Side-chain replacements in a minibinder against a bacterial SH3b domain-containing protein

The target was a bacterial SH3b domain-containing protein.

Target sequence: MSRTIAASMLAICLAVPSLARAEADGPDSWAVTGVAGNDVLNIRAQPNATARIVGVIPPDGRDLANLGCTGIPSFAQWEQMSERARRAAGANRWCRIRYRDTEGWVRGKFLAEGS

Starting binder sequence: SEAEERRRARMASMVQRKFIKKLEQSKEPKARVFEKNREVILSYAVRRFTFSEEVVREAVERIIEALLAQ

This is the structural model for those sequences.
């Protein structure tokens, strides 16, 4: 009888810390920006421009879930960067997103704050 | 919304921590340190958190005001 109580408490602890994802920096969702009306935003399997395309998003795409970005310089690095380099760093990062039922990577330059 | 408030709180916390670090590393008065570093911290927060410049500026100004009152 006493063992079931201990197992339940252990399972709760394991479920919360082990499986929880850290909340991503930035907004809950993105909107697509900077994509021409006759083009699409590619969703890639890996965070690079040569990775396999796994989906597309229209130029007016919205509700892209923010699953986290890579390539963000530290504040110390940011302080040493020129204004040109700072603008490029934001544009060159890759962000993991989910659009409808497709999850993958897009360039950060094509993302703006969602509402 | 509560989710948006939490995201803004995370941004505010990061900004405050960077200002506090700058204060600890400097011999200058608090107001001078914040004036010198306001724009670089603002630009970083805008890029890191991808909030509008207005949202970030408001948060930075509130943090500066609170720290100067101490």
């Amino acid at each position: 009888m006493s063992r079931t109580i201990a197992a339940s408490m252990l399972a709760i602890c394991l479920a919360v810390p082990s499986l929880a994802r850290a909340e991503a920096d930035g907004p809950d969702s993105w909107a697509v920006t900077g994509v021409a009306g006759n083009d699409v935003l590619n969703i890639r399997a890996q965070p690079n421009a040569t990775a396999r395309i796994v989906g597309v998003i229209p130029p007016d795409g919205r509700d892209l879930a923010n699953l986290g970005c890579t390539g963000i310089p530290s504040f110390a690095q940011w302080e040493q960067m020129s204004e040109r380099a700072r603008r490029a760093a934001g544009a060159n990062r890759w962000c993991r997103i989910r659009y409808r039922d497709t999850e993958g990577w897009v360039r950060g330059k094509f993302l703006a704050e969602g509402s | 919304s509560e989710a948006e408030e939490r995201r803004r709180a995370r941004m505010a916390s990061m900004v405050q921590r960077k200002f506090i670090k700058k204060l600890e590393q400097s011999k200058e008065p608090k107001a001078r340190v914040f004036e010198k570093n306001r724009e670089v911290i603002l630009s970083y927060a805008v890029r890191r958190f991808t909030f509008s410049e207005e949202v970030v500026r408001e948060a930075v100004e509130r943090i500066i005001e609170a720290l100067l009152a101490q």

All structures and binding effects described here were predicted by computation, and none was measured.

1. The first variant put tryptophan in place of Tyr44, in the binder's second helix. The tyrosine hydrogen-bonded to the backbone of target Pro73 and lay against Ser74, Phe75 and Trp78. Modelling the replacement suggested poorer binding than for the starting design, which remained the current lead. No reliable bound arrangement emerged, perhaps because tryptophan is bulkier and lacks the tyrosine hydroxyl.

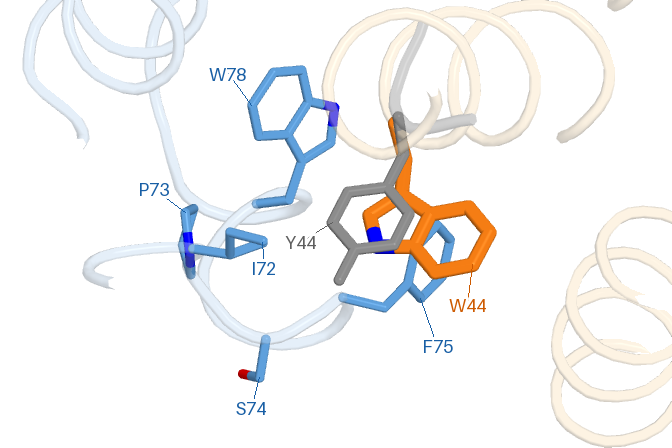
Tryptophan (new side chain, orange) in place of Tyr44 (old, gray), overlaid on the earlier pose, with target residues Ile72, Pro73, Ser74, Phe75 and Trp78 in blue. In every panel, a dashed line is a polar contact in that particular model; only those that persist from model to model count as bonds in the text.

2. Next came aspartate in place of Ser52, a binder loop residue that grazed target Glu113. Predicted affinity was roughly maintained, and the replacement was not kept. The backbone of Asp52 hydrogen-bonded to Glu113. Elsewhere, binder Arg17 and Lys18 gained salt bridges to target Asp25, while some packing against target Pro27 and Glu79 disappeared, so gains and losses may have cancelled.

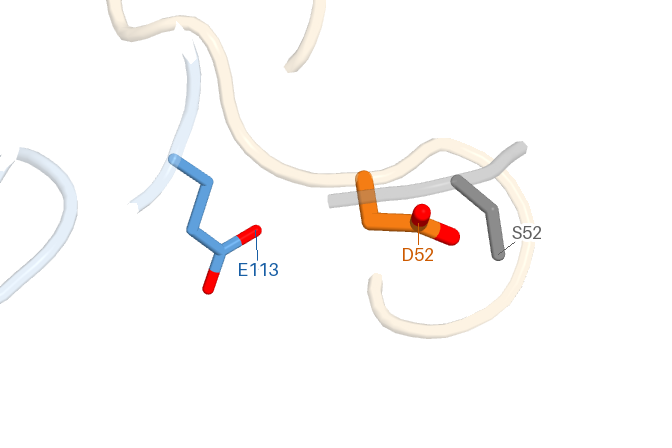
Aspartate in place of Ser52 near target Glu113, with the old binder overlaid on the new pose.

3. Isoleucine in place of Ser43 changed a second-helix residue that hydrogen-bonded to target Trp78. This was likely a setback, and the serine stayed. The variant could not be placed on the target with confidence. A branched, nonpolar side chain may have fitted poorly beside the target's charged Glu83 and Arg86.

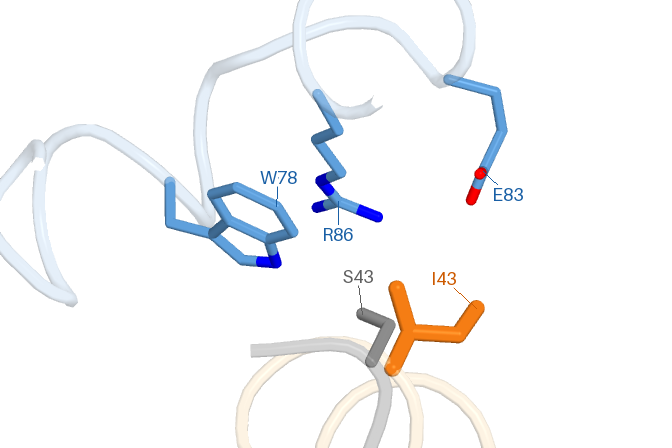
Isoleucine in place of Ser43, overlaid on the earlier pose, with target Trp78, Glu83 and Arg86.

4. The binder then received isoleucine in place of Arg48, a second-helix residue that rested against target Asp25 and formed a salt bridge with it. The replacement was predicted to disfavor complex formation and was dropped. The bound structure was uncertain, but isoleucine cannot pair with a carboxylate, so loss of the salt bridge was a plausible cause.

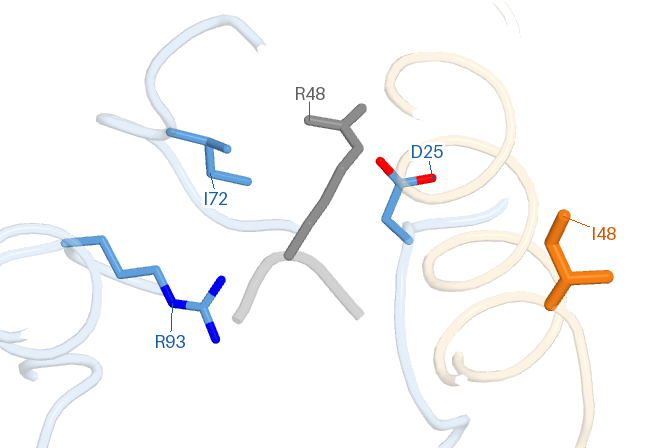
Isoleucine in place of Arg48, overlaid on the earlier pose, with target Asp25, Ile72 and Arg93.

5. Two replacements came together in the first helix, alanine in place of Arg6 and glutamate in place of Arg7. Arg6 had no consistent partner, whereas Arg7 lay against target Gly26 and Pro27. Carrying both, the binder was predicted to bind worse than the current lead, and neither was kept. No dependable complex was obtained. Removing two positive charges and adding a negative one probably suited the target's acidic Glu23, Asp25 and Asp28 poorly, though the two effects could not be separated.

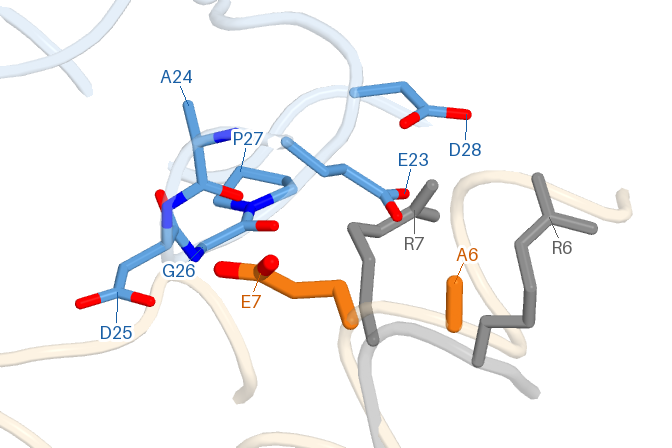
Alanine in place of Arg6 and glutamate in place of Arg7, overlaid on the earlier pose, with target Glu23 through Asp28.

6. Tryptophan in place of Arg10 was paired with methionine in place of Ser43. Arg10, in the first helix, touched target Glu23 and formed a salt bridge with it, while Ser43 hydrogen-bonded to target Trp78. With both applied, predicted binding was reduced, and the starting design stayed in the lead. The new contacts could not be established. Each replacement exchanged a polar interacting group for a hydrophobic one, and either could have been responsible.

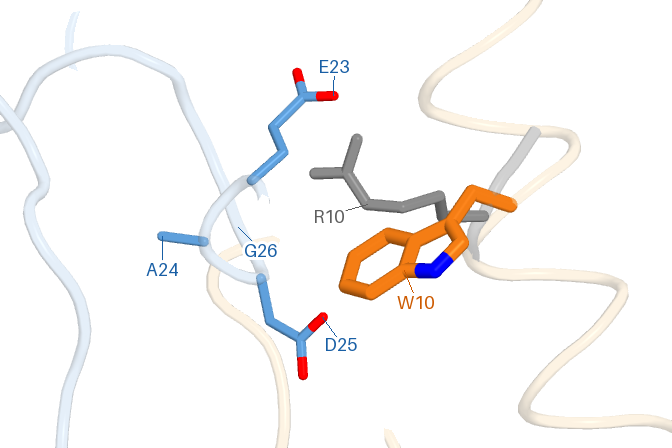
Tryptophan in place of Arg10, overlaid on the earlier pose, with target Glu23, Ala24, Asp25 and Gly26.

7. Phenylalanine in place of Asn37 altered a second-helix residue that only brushed target Glu79. Evaluating this variant suggested better binding in the model, and it became the current lead. Phe37 made the same marginal contact, so the contacts did not explain the gain.

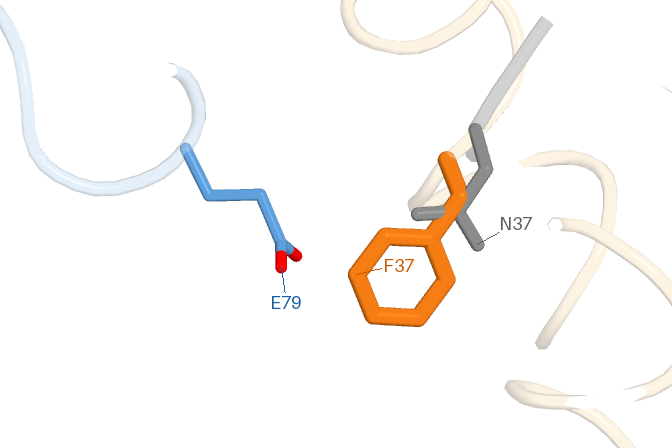
Phenylalanine in place of Asn37, with target Glu79.

8. The next variant had lysine in place of Phe49, a second-helix residue in faint contact with target Asp25 and Gly26. Its predicted affinity decreased sharply, and Phe49 was retained. No convincing binding mode appeared. Since the ring hardly reached the target, it may instead have supported the binder's own fold, a job poorly suited to a charged side chain.

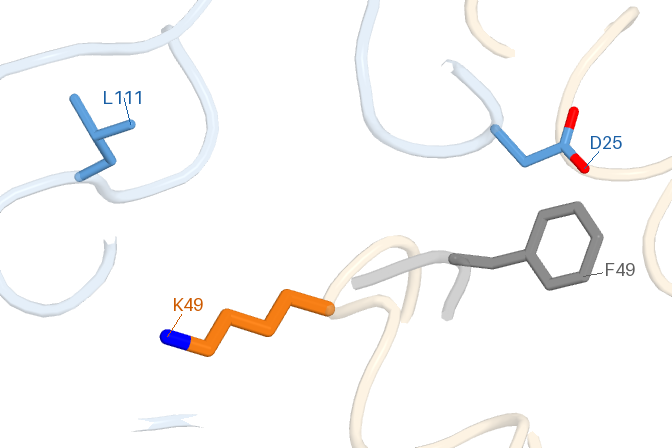
Lysine in place of Phe49, overlaid on the earlier pose, with target Asp25 and Leu111.

9. Asparagine in place of Arg7 was combined with phenylalanine in place of Thr50. In the current lead, Arg7 lay against target Gly26 and Pro27 and formed a salt bridge with Glu113, while the loop residue Thr50 touched target Pro27 and Trp30. The pair was likely a wash and was not carried forward. Asn7 kept the packing and hydrogen-bonded to the Gly26 backbone, but lacked the salt bridge. Phe50 met target Trp30, Cys69 and Arg93. Binder Arg6 also paired with target Asp28, and binder Arg47 reached target Gly71 and Ile72. These additions may have merely offset the lost contacts.

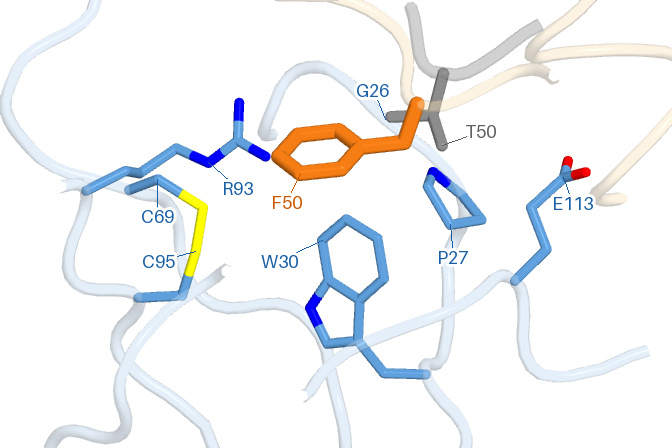
Phenylalanine in place of Thr50, with target residues including Pro27, Trp30, Cys69 and Arg93.

10. Histidine in place of Arg48 again changed the binder's salt-bridge partner for target Asp25. The replacement was predicted to disfavor complex formation strongly and was discarded. The binder's position on the target was unresolved. Histidine is shorter than arginine and mostly uncharged at neutral pH, so this result, like that for isoleucine, suggested a need for a positive charge on a long side chain.

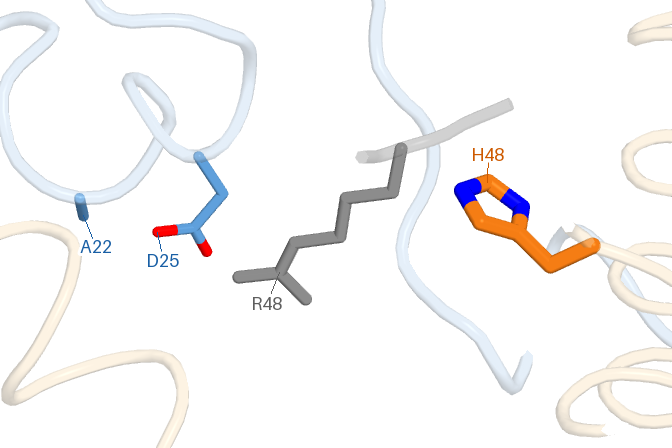
Histidine in place of Arg48, overlaid on the earlier pose, with target Ala22 and Asp25.

11. Asparagine in place of Arg6 accompanied tryptophan in place of Phe37. The old residues made only glancing contact with target Asp28 and Glu79, respectively. Carrying the pair, the binder was expected to bind far worse than the current lead, which therefore stood. There was no trustworthy model of the complex, and such light contacts did not account for so large a loss. Neither replacement could be blamed alone.

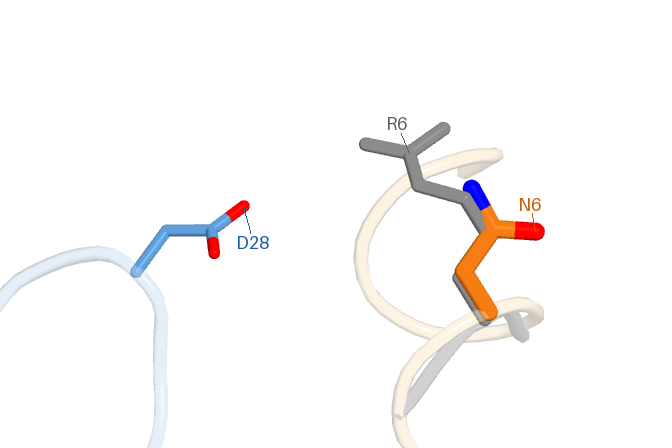
Asparagine in place of Arg6, overlaid on the earlier pose, with target Asp28.

12. Two neighbors in the second helix changed together, with phenylalanine in place of Arg47 and lysine in place of Arg48. Arg47 lay against target Trp78 and Gly90, close to the like charge of target Arg93, and Arg48 paired with target Asp25. With both applied, predicted binding was greatly enhanced, and this variant became the current lead. Phe47 nestled among target Ile72, Pro73, Trp78, Ala89, Gly90 and Arg93, and its backbone hydrogen-bonded to Arg93. Lys48 preserved the packing and salt bridge with Asp25. Filling a largely nonpolar pocket while relieving charge repulsion was a plausible explanation, although neither replacement was tested alone.

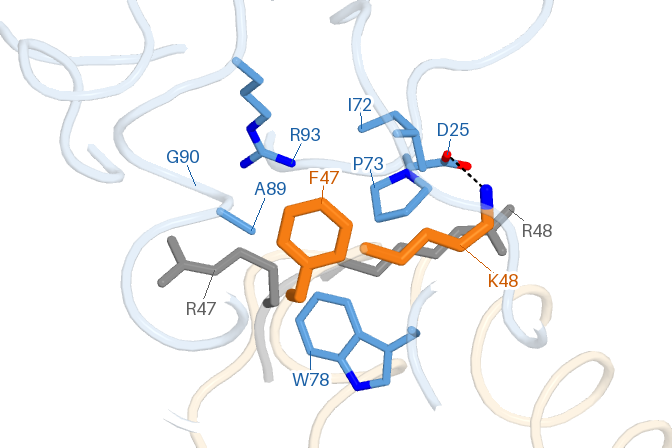
Phenylalanine in place of Arg47 and lysine in place of Arg48, with target Asp25, Ile72, Pro73, Trp78, Ala89, Gly90 and Arg93.

13. Glutamate in place of Lys18 reversed the charge of a first-helix residue that leaned on target Phe75. Modelling it suggested better binding, and the replacement joined Phe37, Phe47 and Lys48 in the current lead. Glu18 also leaned on Phe75, so the contacts left the improvement unexplained. One possibility was a better charge balance within the binder's strongly basic first helix.

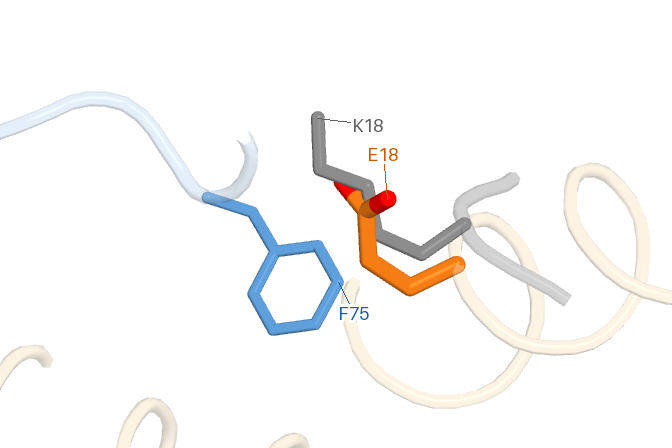
Glutamate in place of Lys18, with target Phe75.

14. Serine in place of Arg7 shortened the binder side chain that lay across target Gly26 and Pro27 and formed a salt bridge with Glu113. The variant's computed affinity decreased, and the arginine stayed. Ser7 touched target Asp25 and hydrogen-bonded to the Gly26 backbone. Binder Ser1 gained a hydrogen bond to target Asp28, and binder Glu4 met target Pro27 but approached the like charge of Asp28. Binder Lys48 and Thr50 lost their packing against target Asp25 and Pro27, respectively. These costs and the missing salt bridge probably outweighed the gains.

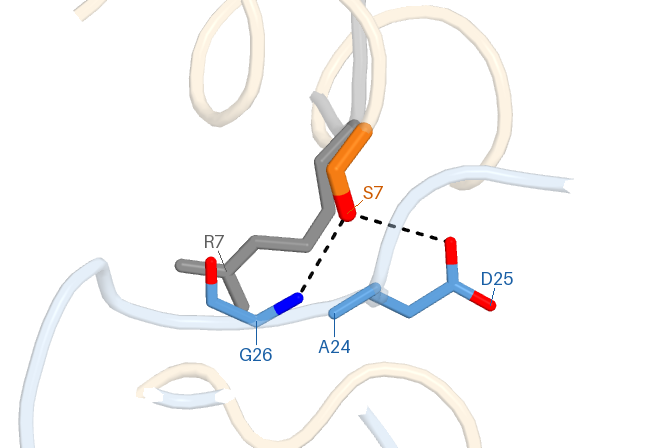
Serine in place of Arg7 near target Ala24, Asp25 and Gly26, with the old binder overlaid on the new pose.

15. Glutamate in place of Ser43 revisited the binder residue that hydrogen-bonded to target Trp78. This likely made little difference, and the current lead was unchanged. Glu43 gave up that bond and formed a salt bridge with target Arg86, but sat near the negative charge of target Glu83. Binder Val40 also lost contact with target Glu79. The serine's hydrogen bond thus seemed exchangeable for another polar interaction, which isoleucine and methionine could not readily have supplied.

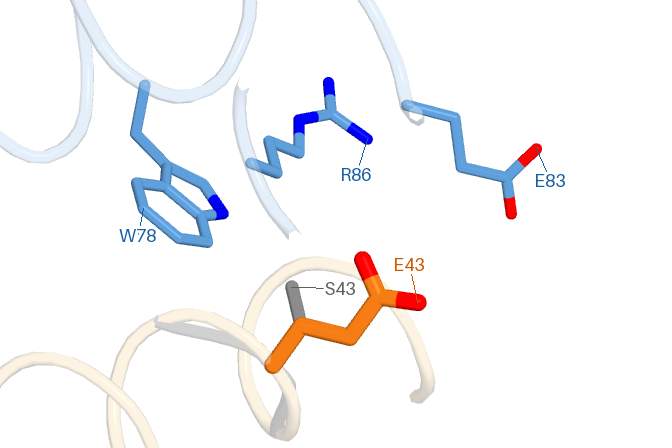
Glutamate in place of Ser43, with target Trp78, Glu83 and Arg86.

16. Arginine in place of Tyr44 changed a binder residue that now hydrogen-bonded to the backbones of target Pro73 and Phe75 and lay against both, as well as Ser74 and Trp78. The replacement was predicted to disfavor complex formation heavily and was not kept. Arg44 retained the bond to Pro73 and the packing against Phe75 and Trp78, but lost the rest. Together with the tryptophan variant, this suggested that the site preferred a ring of tyrosine's size bearing a hydroxyl.

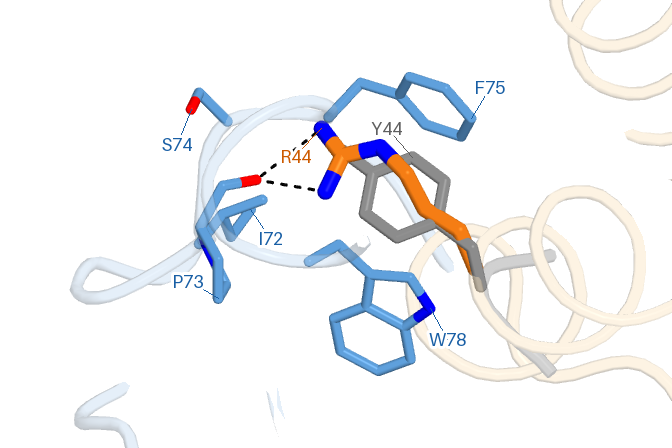
Arginine in place of Tyr44, with target Ile72, Pro73, Ser74, Phe75 and Trp78.

The best design overall was variant 13, with glutamate in place of Lys18, phenylalanine in place of both Asn37 and Arg47, and lysine in place of Arg48. It was predicted to bind far better than the starting design, and its interface was modelled with confidence.

Final binder sequence: SEAEERRRARMASMVQREFIKKLEQSKEPKARVFEKFREVILSYAVFKFTFSEEVVREAVERIIEALLAQ

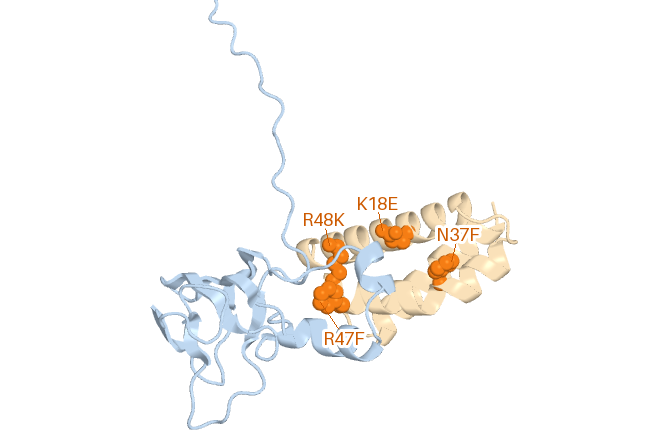
The whole final complex, with the target in pale blue, the binder in pale orange and the side chains that differ from the start as orange spheres.

The predictions favored a binder whose second helix presented aromatic side chains to the target surface around Pro73, Phe75 and Trp78. Binder position 44 did best with tyrosine, which combined packing with hydrogen bonds to the target backbone. Phenylalanine at 47, introduced together with lysine at 48, filled the pocket beside target Trp78 and Arg93. Binder Val40, Ile41 and Glu18 added to the packing around target Phe75. Glutamate at 18 and phenylalanine at 37 were each favored, for reasons the contacts did not reveal.

Around this center, the predictions favored long, positively charged side chains facing the target's acidic residues. The evidence was clearest for lysine or arginine at binder position 48, opposite target Asp25, and for arginine at 7, opposite target Glu113. Binder Arg6 and Arg10 also paired with target Glu23 in the final model, as did binder Lys22 with target Glu79. Position 43 appeared to suit a polar side chain. The replacements to avoid, by these predictions, were those that removed the charge at 48, put serine at 7, displaced Tyr44, made position 43 hydrophobic, or put lysine in place of Phe49, despite how little that residue touched the target.